User: What surface does this minibinder cover on its target, a permuted papain-like amidase of the YaeF/YiiX (C92) family from Paenibacillaceae?

Target, possibly one domain of the enzyme: MAKYPGTAIEMKAGDVLYSKKSLSTYFVGHVAIVGKSLNVYHAYPYGPGRTEGIDTYVASFANGDTISILRRGDGGTEAGVWAKNHINDIEKYYFNMDLDNVKLNYCSKFVWQAYIYAYNIDISDRNLTLKSRATHIYPDQIRDSSKLSLQGSIKVKK

Starting binder: NKKEEIKRKKEKLKKLFKDNPDIGKDLDEQLEDYFKSSEEYGGSDEDKIRFLNFLKNEFLFLLIMKKLQ

Predicted structure:
Amino acid sequence: MAKYPGTAIEMKAGDVLYSKKSLSTYFVGHVAIVGKSLNVYHAYPYGPGRTEGIDTYVASFANGDTISILRRGDGGTEAGVWAKNHINDIEKYYFNMDLDNVKLNYCSKFVWQAYIYAYNIDISDRNLTLKSRATHIYPDQIRDSSKLSLQGSIKVKK
Amino acid sequence: NKKEEIKRKKEKLKKLFKDNPDIGKDLDEQLEDYFKSSEEYGGSDEDKIRFLNFLKNEFLFLLIMKKLQ
């Protein structure tokens, strides 16, 4: 079973990877989601959605950065599958207020969408729906989700 | 108070966007879209401050990356 680099933690579909505010996370923090093939899917400021292996994902961070591994106890395979199927639907990195719009996306919205579309759960714990228009999804709200449990962290070594 | 903080932060961001229009045009559009939607759908003052801080950080990052190109 494949494991996160430098850890004893097995990789599982639906895992959410969180990193705090830093230069590596463009000063706002970042989240990504792991798919069934164990690729990492995320919306990123330099273009449409990105798909990459875990080693490439980790290599984009600086020495001393950490990446927190968050997991839904009831499983996340369907959210990981949603992410694979929609990563290429992202057209622009944009803080669009329509939470159901996949084309105009950002890192935390995309991961939030994976879970709301797959399981009808709001992982930001704010009773938001796809019709909500008053707020964005933020990386630290996903980090703090009552629906995800911290499994451990990758400590980036270079 | 929060309403004064919102006014101050919004005006400061709009000046930053005006002074750097190649980055600022797209972000100003997002700022205006946000406030329109927040007002229509009852967004809180706390959420407005959170977004203003978030957008400022995104602007600063984009400015740094432009200088590296």
């Amino acid at each position: 079973m494949a494991k996160y680099p430098g850890t004893a933690i097995e990789m599982k579909a639906g895992d959410v990877l969180y990193s705090k505010k830093s230069l590596s996370t463009y000063f706002v923090g970042h989240v990504a989601i792991v798919g069934k093939s164990l690729n990492v899917y995320h919306a990123y400021p330099y273009g449409p959605g990105r798909t990459e292996g875990i080693d490439t994902y980790v290599a984009s961070f600086a020495n001393g950065d950490t990446i927190s591994i968050l997991r839904r106890g009831d499983g996340g395979t369907e959210a990981g599958v949603w992410a694979k199927n929609h990563i290429n639907d992202i057209e622009k990195y944009y803080f669009n207020m329509d939470l159901d719009n996949v084309k105009l996306n950002y890192c935390s919205k995309f991961v939030w969408q994976a879970y709301i579309y797959a399981y009808n759960i709001d992982i930001s714990d704010r009773n938001l729906t796809l019709k909500s228009r008053a707020t964005h999804i933020y990386p630290d709200q996903i980090r703090d989700s009552s629906k995800l449990s911290l499994q451990g962290s990758i400590k980036v070594k270079k | 108070n929060k309403k004064e903080e919102i006014k101050r932060k919004k005006e400061k961001l709009k000046k930053l966007f005006k002074d750097n229009p190649d980055i600022g045009k797209d972000l100003d559009e997002q700022l205006e879209d946000y406030f329109k939607s927040s007002e229509e759908y009852g967004g809180s003052d706390e959420d407005k401050i959170r977004f203003l801080n978030f957008l400022k950080n995104e602007f600063l990052f984009l400015l740094i990356m432009k200088k590296l190109q």

Reply: It covers a patch of loops rich in aromatic side chains. The binder's second helix lies along target K92, Y94, M97 and R133, while its third crosses target F27, V28, F95, H136 and Y138. All structures and binding outcomes here are computed predictions, not measurements.

User: What happens with D26Q and F51L?

Reply: The variant scores far below the start. Binder D26, in the second helix, forms a salt bridge with target K92, and F51, in the third, rests against target F95 and H136. The changes remove a charge and an aromatic ring, but the variant has no reliable pose to show which matters.

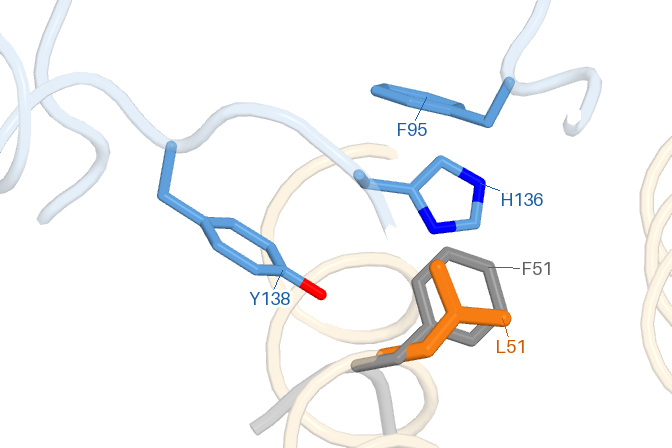
F51L near target F95, H136 and Y138, with the old side chain gray, the new one orange and target residues blue. The close-ups each come from a single predicted structure, whose polar contacts are dashed; the text counts only contacts that most of the models share.

User: And Y41K with F54W?

Reply: The modelled interaction gets much weaker. At the end of the second helix, Y41 lies against target R133 and A134, whereas lysine keeps only A134. In the third helix, tryptophan retains F54's contacts with target V28, F95 and Y138 and adds Y106 and H136. Binder S37 loses its hydrogen bond to the R133 backbone, so the gains come with a looser hold nearby.

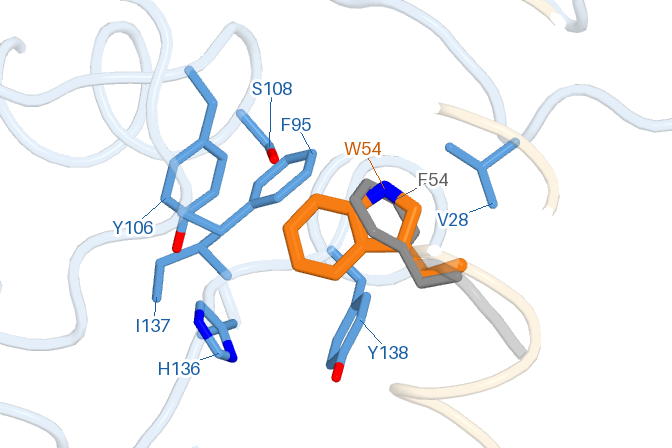
F54W among target V28, F95, Y106, H136 and Y138.

User: How about Y41R and L55Q?

Reply: This pair is predicted to impair binding greatly. Arginine only grazes target R133 and A134, and glutamine gives up L55's third-helix contact with target F95. Binder D26, S37 and D47 also lose polar links. Both replacements at 41 put a positive charge near R133, a plausible liability, though neither appears alone.

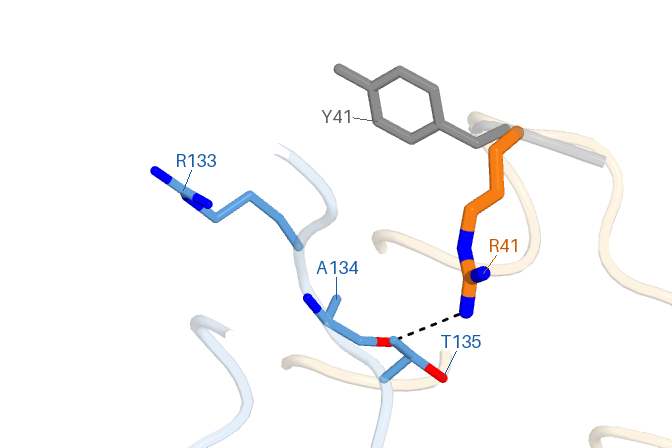
Y41R beside target R133, A134 and T135, with the old binder laid onto the new pose.

User: What do Q30E and S37K do, both in the second helix?

Reply: They score far below the start, which remains the working design. Glutamate preserves Q30's contact with target Y94 and its hydrogen bond to the F95 backbone. Lysine hardly reaches target M97 and lacks S37's bond to the R133 backbone. The D26 salt bridge goes too, so these lost links may explain the drop.

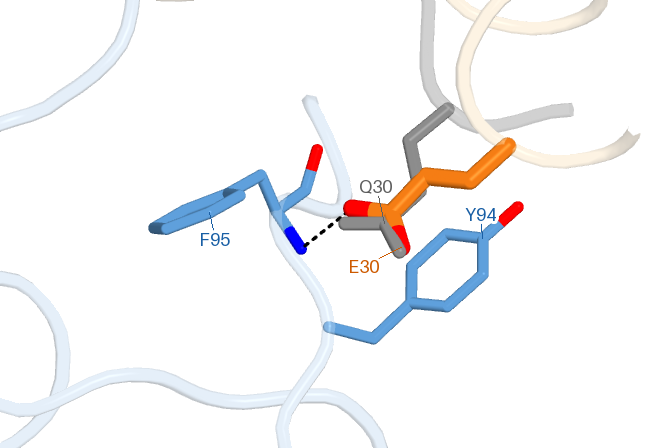
Q30E next to target Y94 and F95.

User: What about R50H with F54S?

Reply: The pair is predicted to improve binding and becomes the working design. In the third helix, R50 leans on target Y138; histidine keeps that contact and also packs against and hydrogen-bonds to H136. Serine retains only F95 from F54's partners. The binder shifts, with Y34 now bonding to target H136 and D47 to Y138, while S37 lets go of M97 and R133. The new polar network may outweigh the lost packing, but neither change can claim the credit alone.

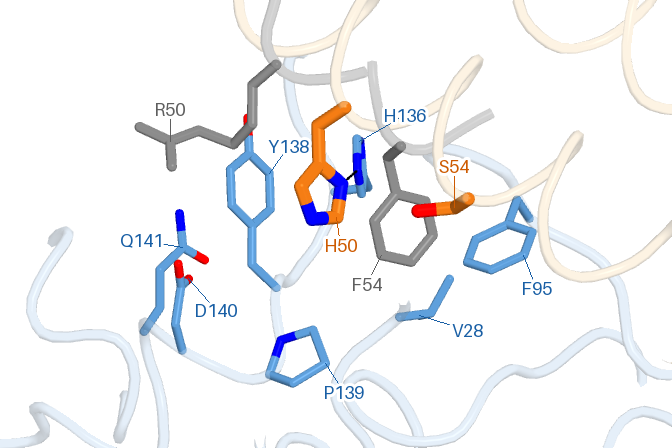
R50H and F54S near target V28, F95, H136 and Y138.

User: How do D33L and S44V fare on that background?

Reply: The variant is far inferior by the score. D33, in the second helix, hydrogen-bonds to target Y94, which a leucine side chain cannot do. S44, in a loop, merely brushes target A134. Losing the bond is a reasonable suspect, but the new pose is too uncertain to tell.

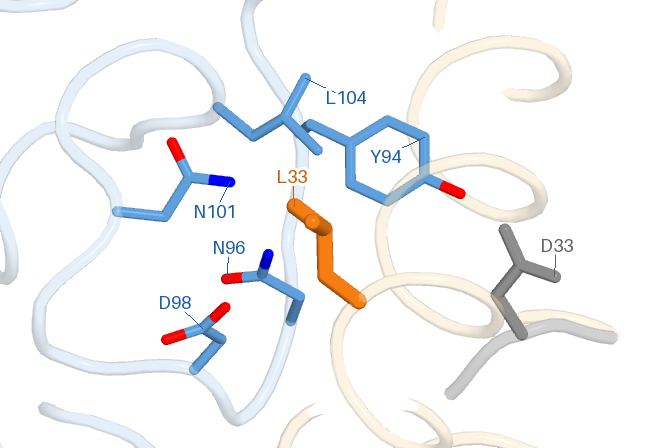
D33L near target Y94, N96 and D98, with the variant laid onto the earlier design's pose.

User: And D47E with N57S, both in the third helix?

Reply: The modelled interaction weakens sharply. D47 hydrogen-bonds to target T135 and Y138; the longer glutamate keeps T135 and reaches R126 for a salt bridge, but drops the Y138 bond. Binder Y34 and H50 lose their bonds to target H136. Meanwhile, serine gives up N57's bonds to the backbone of target Y26 and F27 and touches V28 instead.

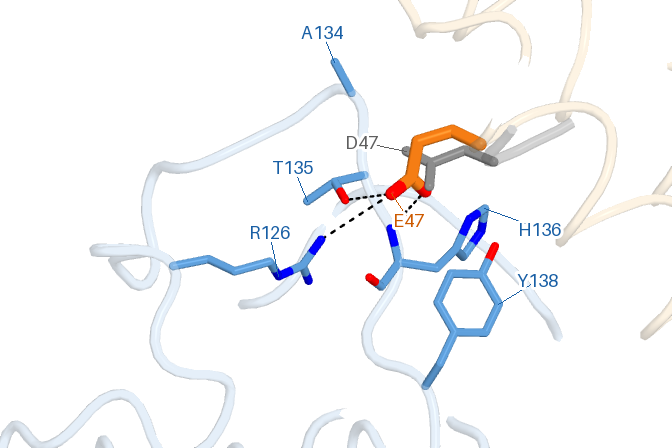
D47E among target R126, T135, H136 and Y138.

User: What if the changes are D47L and S54D?

Reply: That variant scores far below the working design. Leucine lies against target A134, T135 and H136 but cannot make D47's side-chain hydrogen bonds, and Y34 and H50 again lose theirs to H136. Aspartate still touches target F95, placing a charge against a nonpolar ring, which may add to the cost.

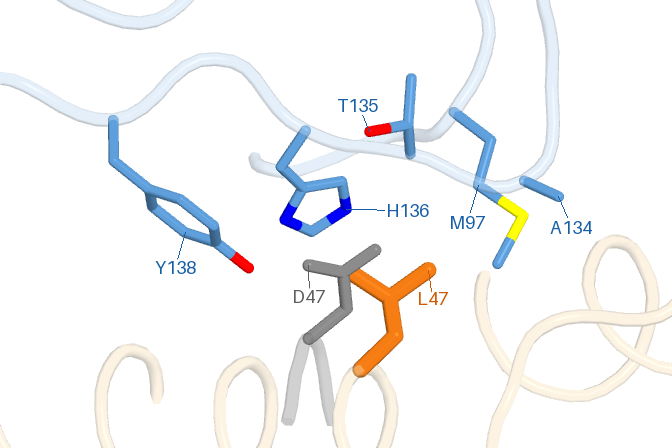
D47L beside target A134, T135 and H136.

User: What comes of E46S with D47E?

Reply: Predicted binding is much impaired. Binder E46, early in the third helix, only skims target Y138, and serine makes no lasting contact. E47 again bridges to target R126 while Y34 and H50 lose their H136 bonds. With N57 intact this time, the repeated pattern suggests that aspartate's shorter reach suits this spot.

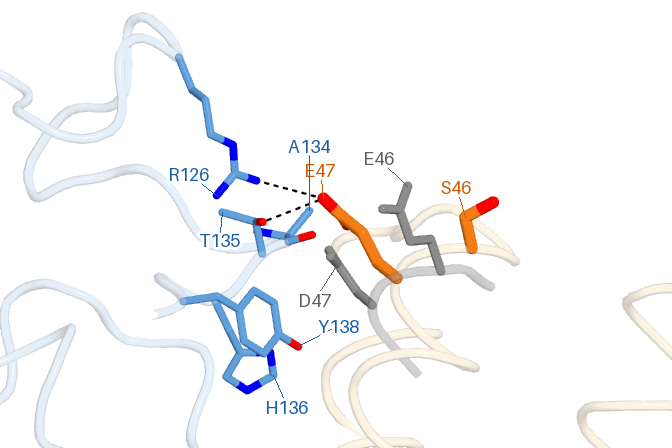
D47E and E46S near target R126, T135, H136 and Y138.

User: And S54D with N57Q?

Reply: It is inferior to the working design by the score. Aspartate keeps serine's contact with target F95, but glutamine trades N57's backbone bonds at Y26 and F27 for contact with V28. Binder H50 also comes away from target H136. Either the new charge or the longer amide could be responsible.

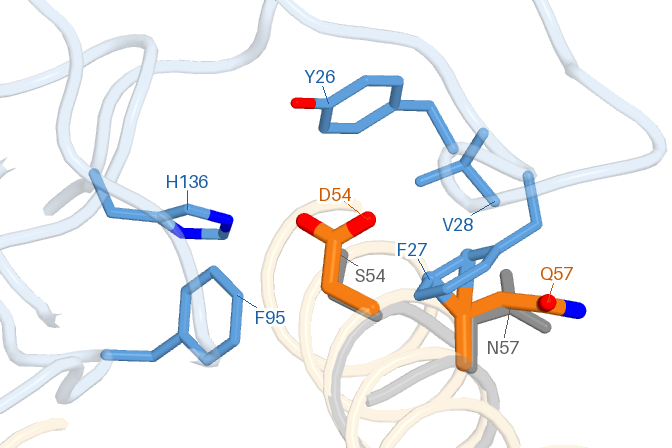
N57Q and S54D near target Y26, F27, V28, F95 and H136.

User: What about S54M and E58F?

Reply: The modelled interaction gets stronger, and this becomes the working design, with H50 carried along. Methionine reaches target V28 and Y138 as well as F95. One turn further along the third helix, E58 touches only target Y93, whereas phenylalanine nestles among Y26, V28, P45, Y93 and F95. The pose shifts, restoring S37's contacts while the Y34 bond to H136 and the D47 bond to Y138 disappear. Covering this hydrophobic patch probably drives the gain, though the two changes are not separated.

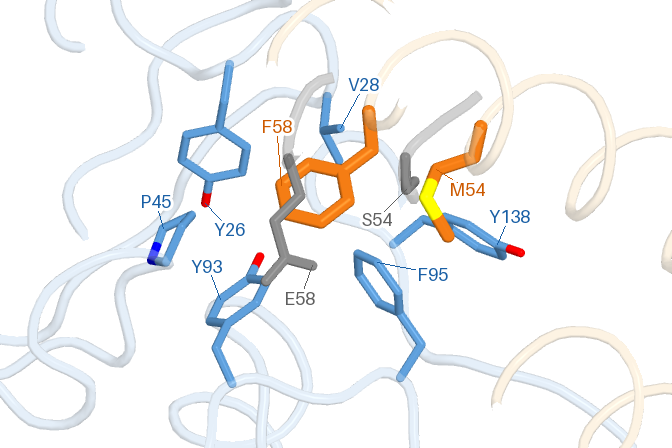
E58F and S54M among target Y26, V28, P45, Y93, F95 and Y138.

User: How do Y34V and H50M compare?

Reply: They score about level with the working design, which stays. Valine keeps Y34's second-helix contacts with target M97 and H136, and methionine keeps H50's with Y138. Some neighboring packing is lost, while binder F51 gains a backbone hydrogen bond to Y138. In this pose, neither position seems to need its ring.

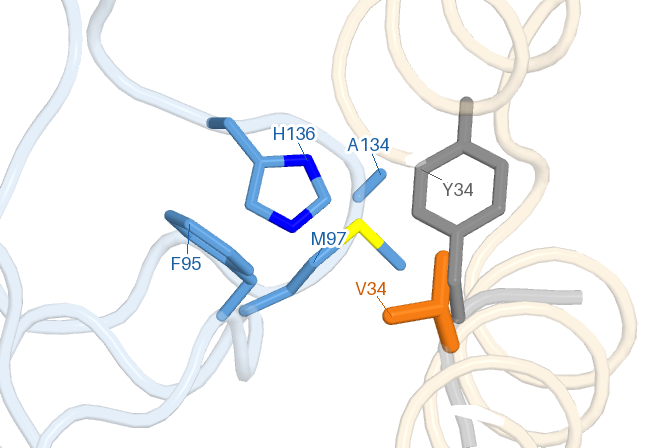
Y34V near target F95, M97, A134 and H136.

User: And S37W with G42N?

Reply: Predicted binding is essentially unchanged, so neither is kept. Tryptophan lies against target M97 and R133, perhaps making up for serine's lost bond to the R133 backbone. In the loop, asparagine loses glycine's faint contact with target A134. Binder D47 and H50 gain bonds to target H136, while Y34 loses contact with it and M54 with Y138.

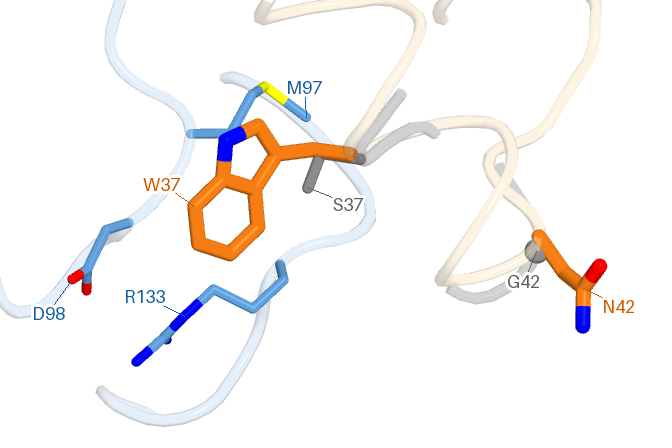
S37W and G42N near target M97, D98 and R133.

User: What do M54K and L62V do?

Reply: The variant scores below the working design. Lysine keeps methionine's contacts with target V28, F95 and Y138 and adds a hydrogen bond to H136. Position 62, in the third helix, only grazes target Y46 either way. Burying a charge at 54 is the likelier cost, consistent with the aspartate variants.

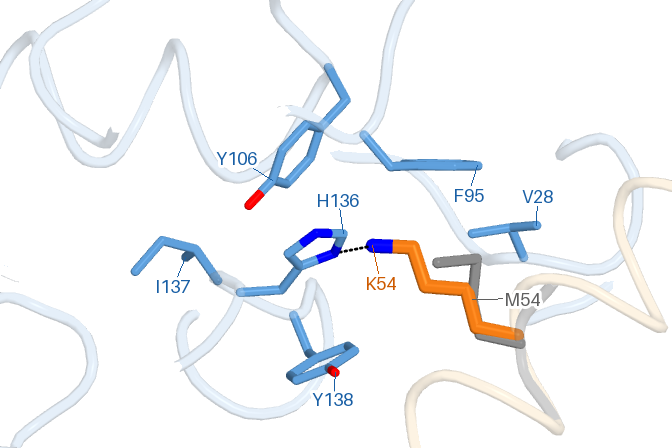
M54K among target V28, F95, H136 and Y138.

User: How about E29P and L55R?

Reply: The modelled interaction becomes far weaker. Proline loses E29's slight contact with target Y94 and may distort the second helix: the D26 salt bridge and Q30's bond to the F95 backbone both vanish. Arginine still touches target F95, as L55 does, but brings a charge to a hydrophobic contact.

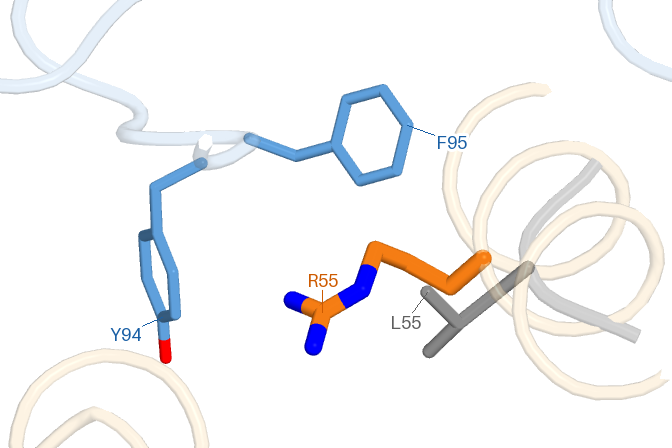
L55R beside target Y94 and F95.

User: And Q30Y with N57V?

Reply: These are predicted to impair binding severely. Tyrosine rests on target Y94 and F95 but swaps Q30's bond to the F95 backbone for one to the Y93 backbone, and the D26 salt bridge is lost. Valine touches target F27, as N57 does in this pose. The contacts do not fully explain so large a drop.

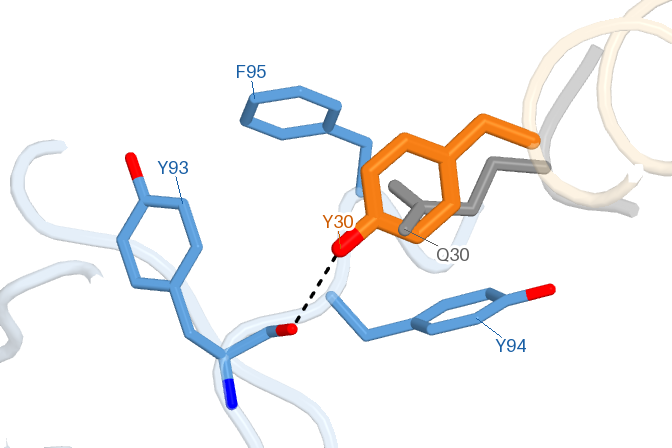
Q30Y next to target Y93, Y94 and F95.

User: Which design comes out best overall?

Reply: The one carrying R50H, F54M and E58F relative to the start. It scores far above the starting binder, and its interface is predicted with confidence.

Final binder: NKKEEIKRKKEKLKKLFKDNPDIGKDLDEQLEDYFKSSEEYGGSDEDKIHFLNMLKNFFLFLLIMKKLQ

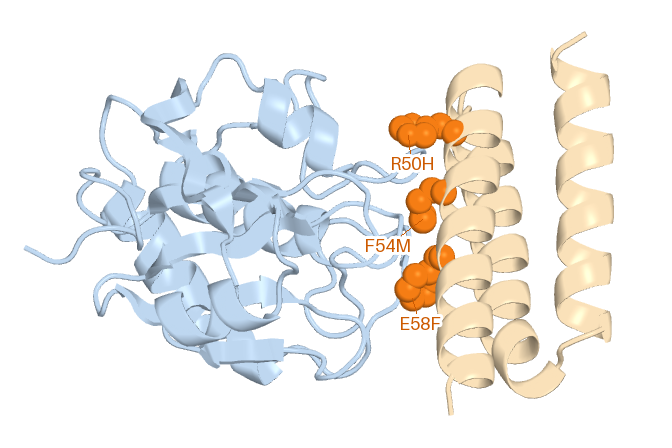
The final complex, with the target pale blue, the binder pale orange and side chains that differ from the start as orange spheres.

User: So what does this target want from a binder?

Reply: The predictions favor a hydrophobic third helix with polar anchors around it, though paired changes make each position's role an inference. Binder M54 and F58 cover the patch around target V28 and F95, supported by F51 on H136, L55 on F95, F61 on L23, Y26, F27 and Y46, and I64 on F27. Position 58 suits an aromatic ring, and 54 an uncharged side chain such as methionine or serine.

The favored anchors are binder D26 to target K92, Q30 to the F95 backbone, D33 to Y94 and D47 to T135, with Y41 against R133 and A134 and N57 against F27. Positions 34, 37 and 50 tolerate some quite different side chains.

The predictions argue against charges at 54, positive residues at 37, 41 or 55, proline in the second helix, and lengthening D47 or making it nonpolar. An added salt bridge or hydrogen bond does not by itself mean stronger modelled binding.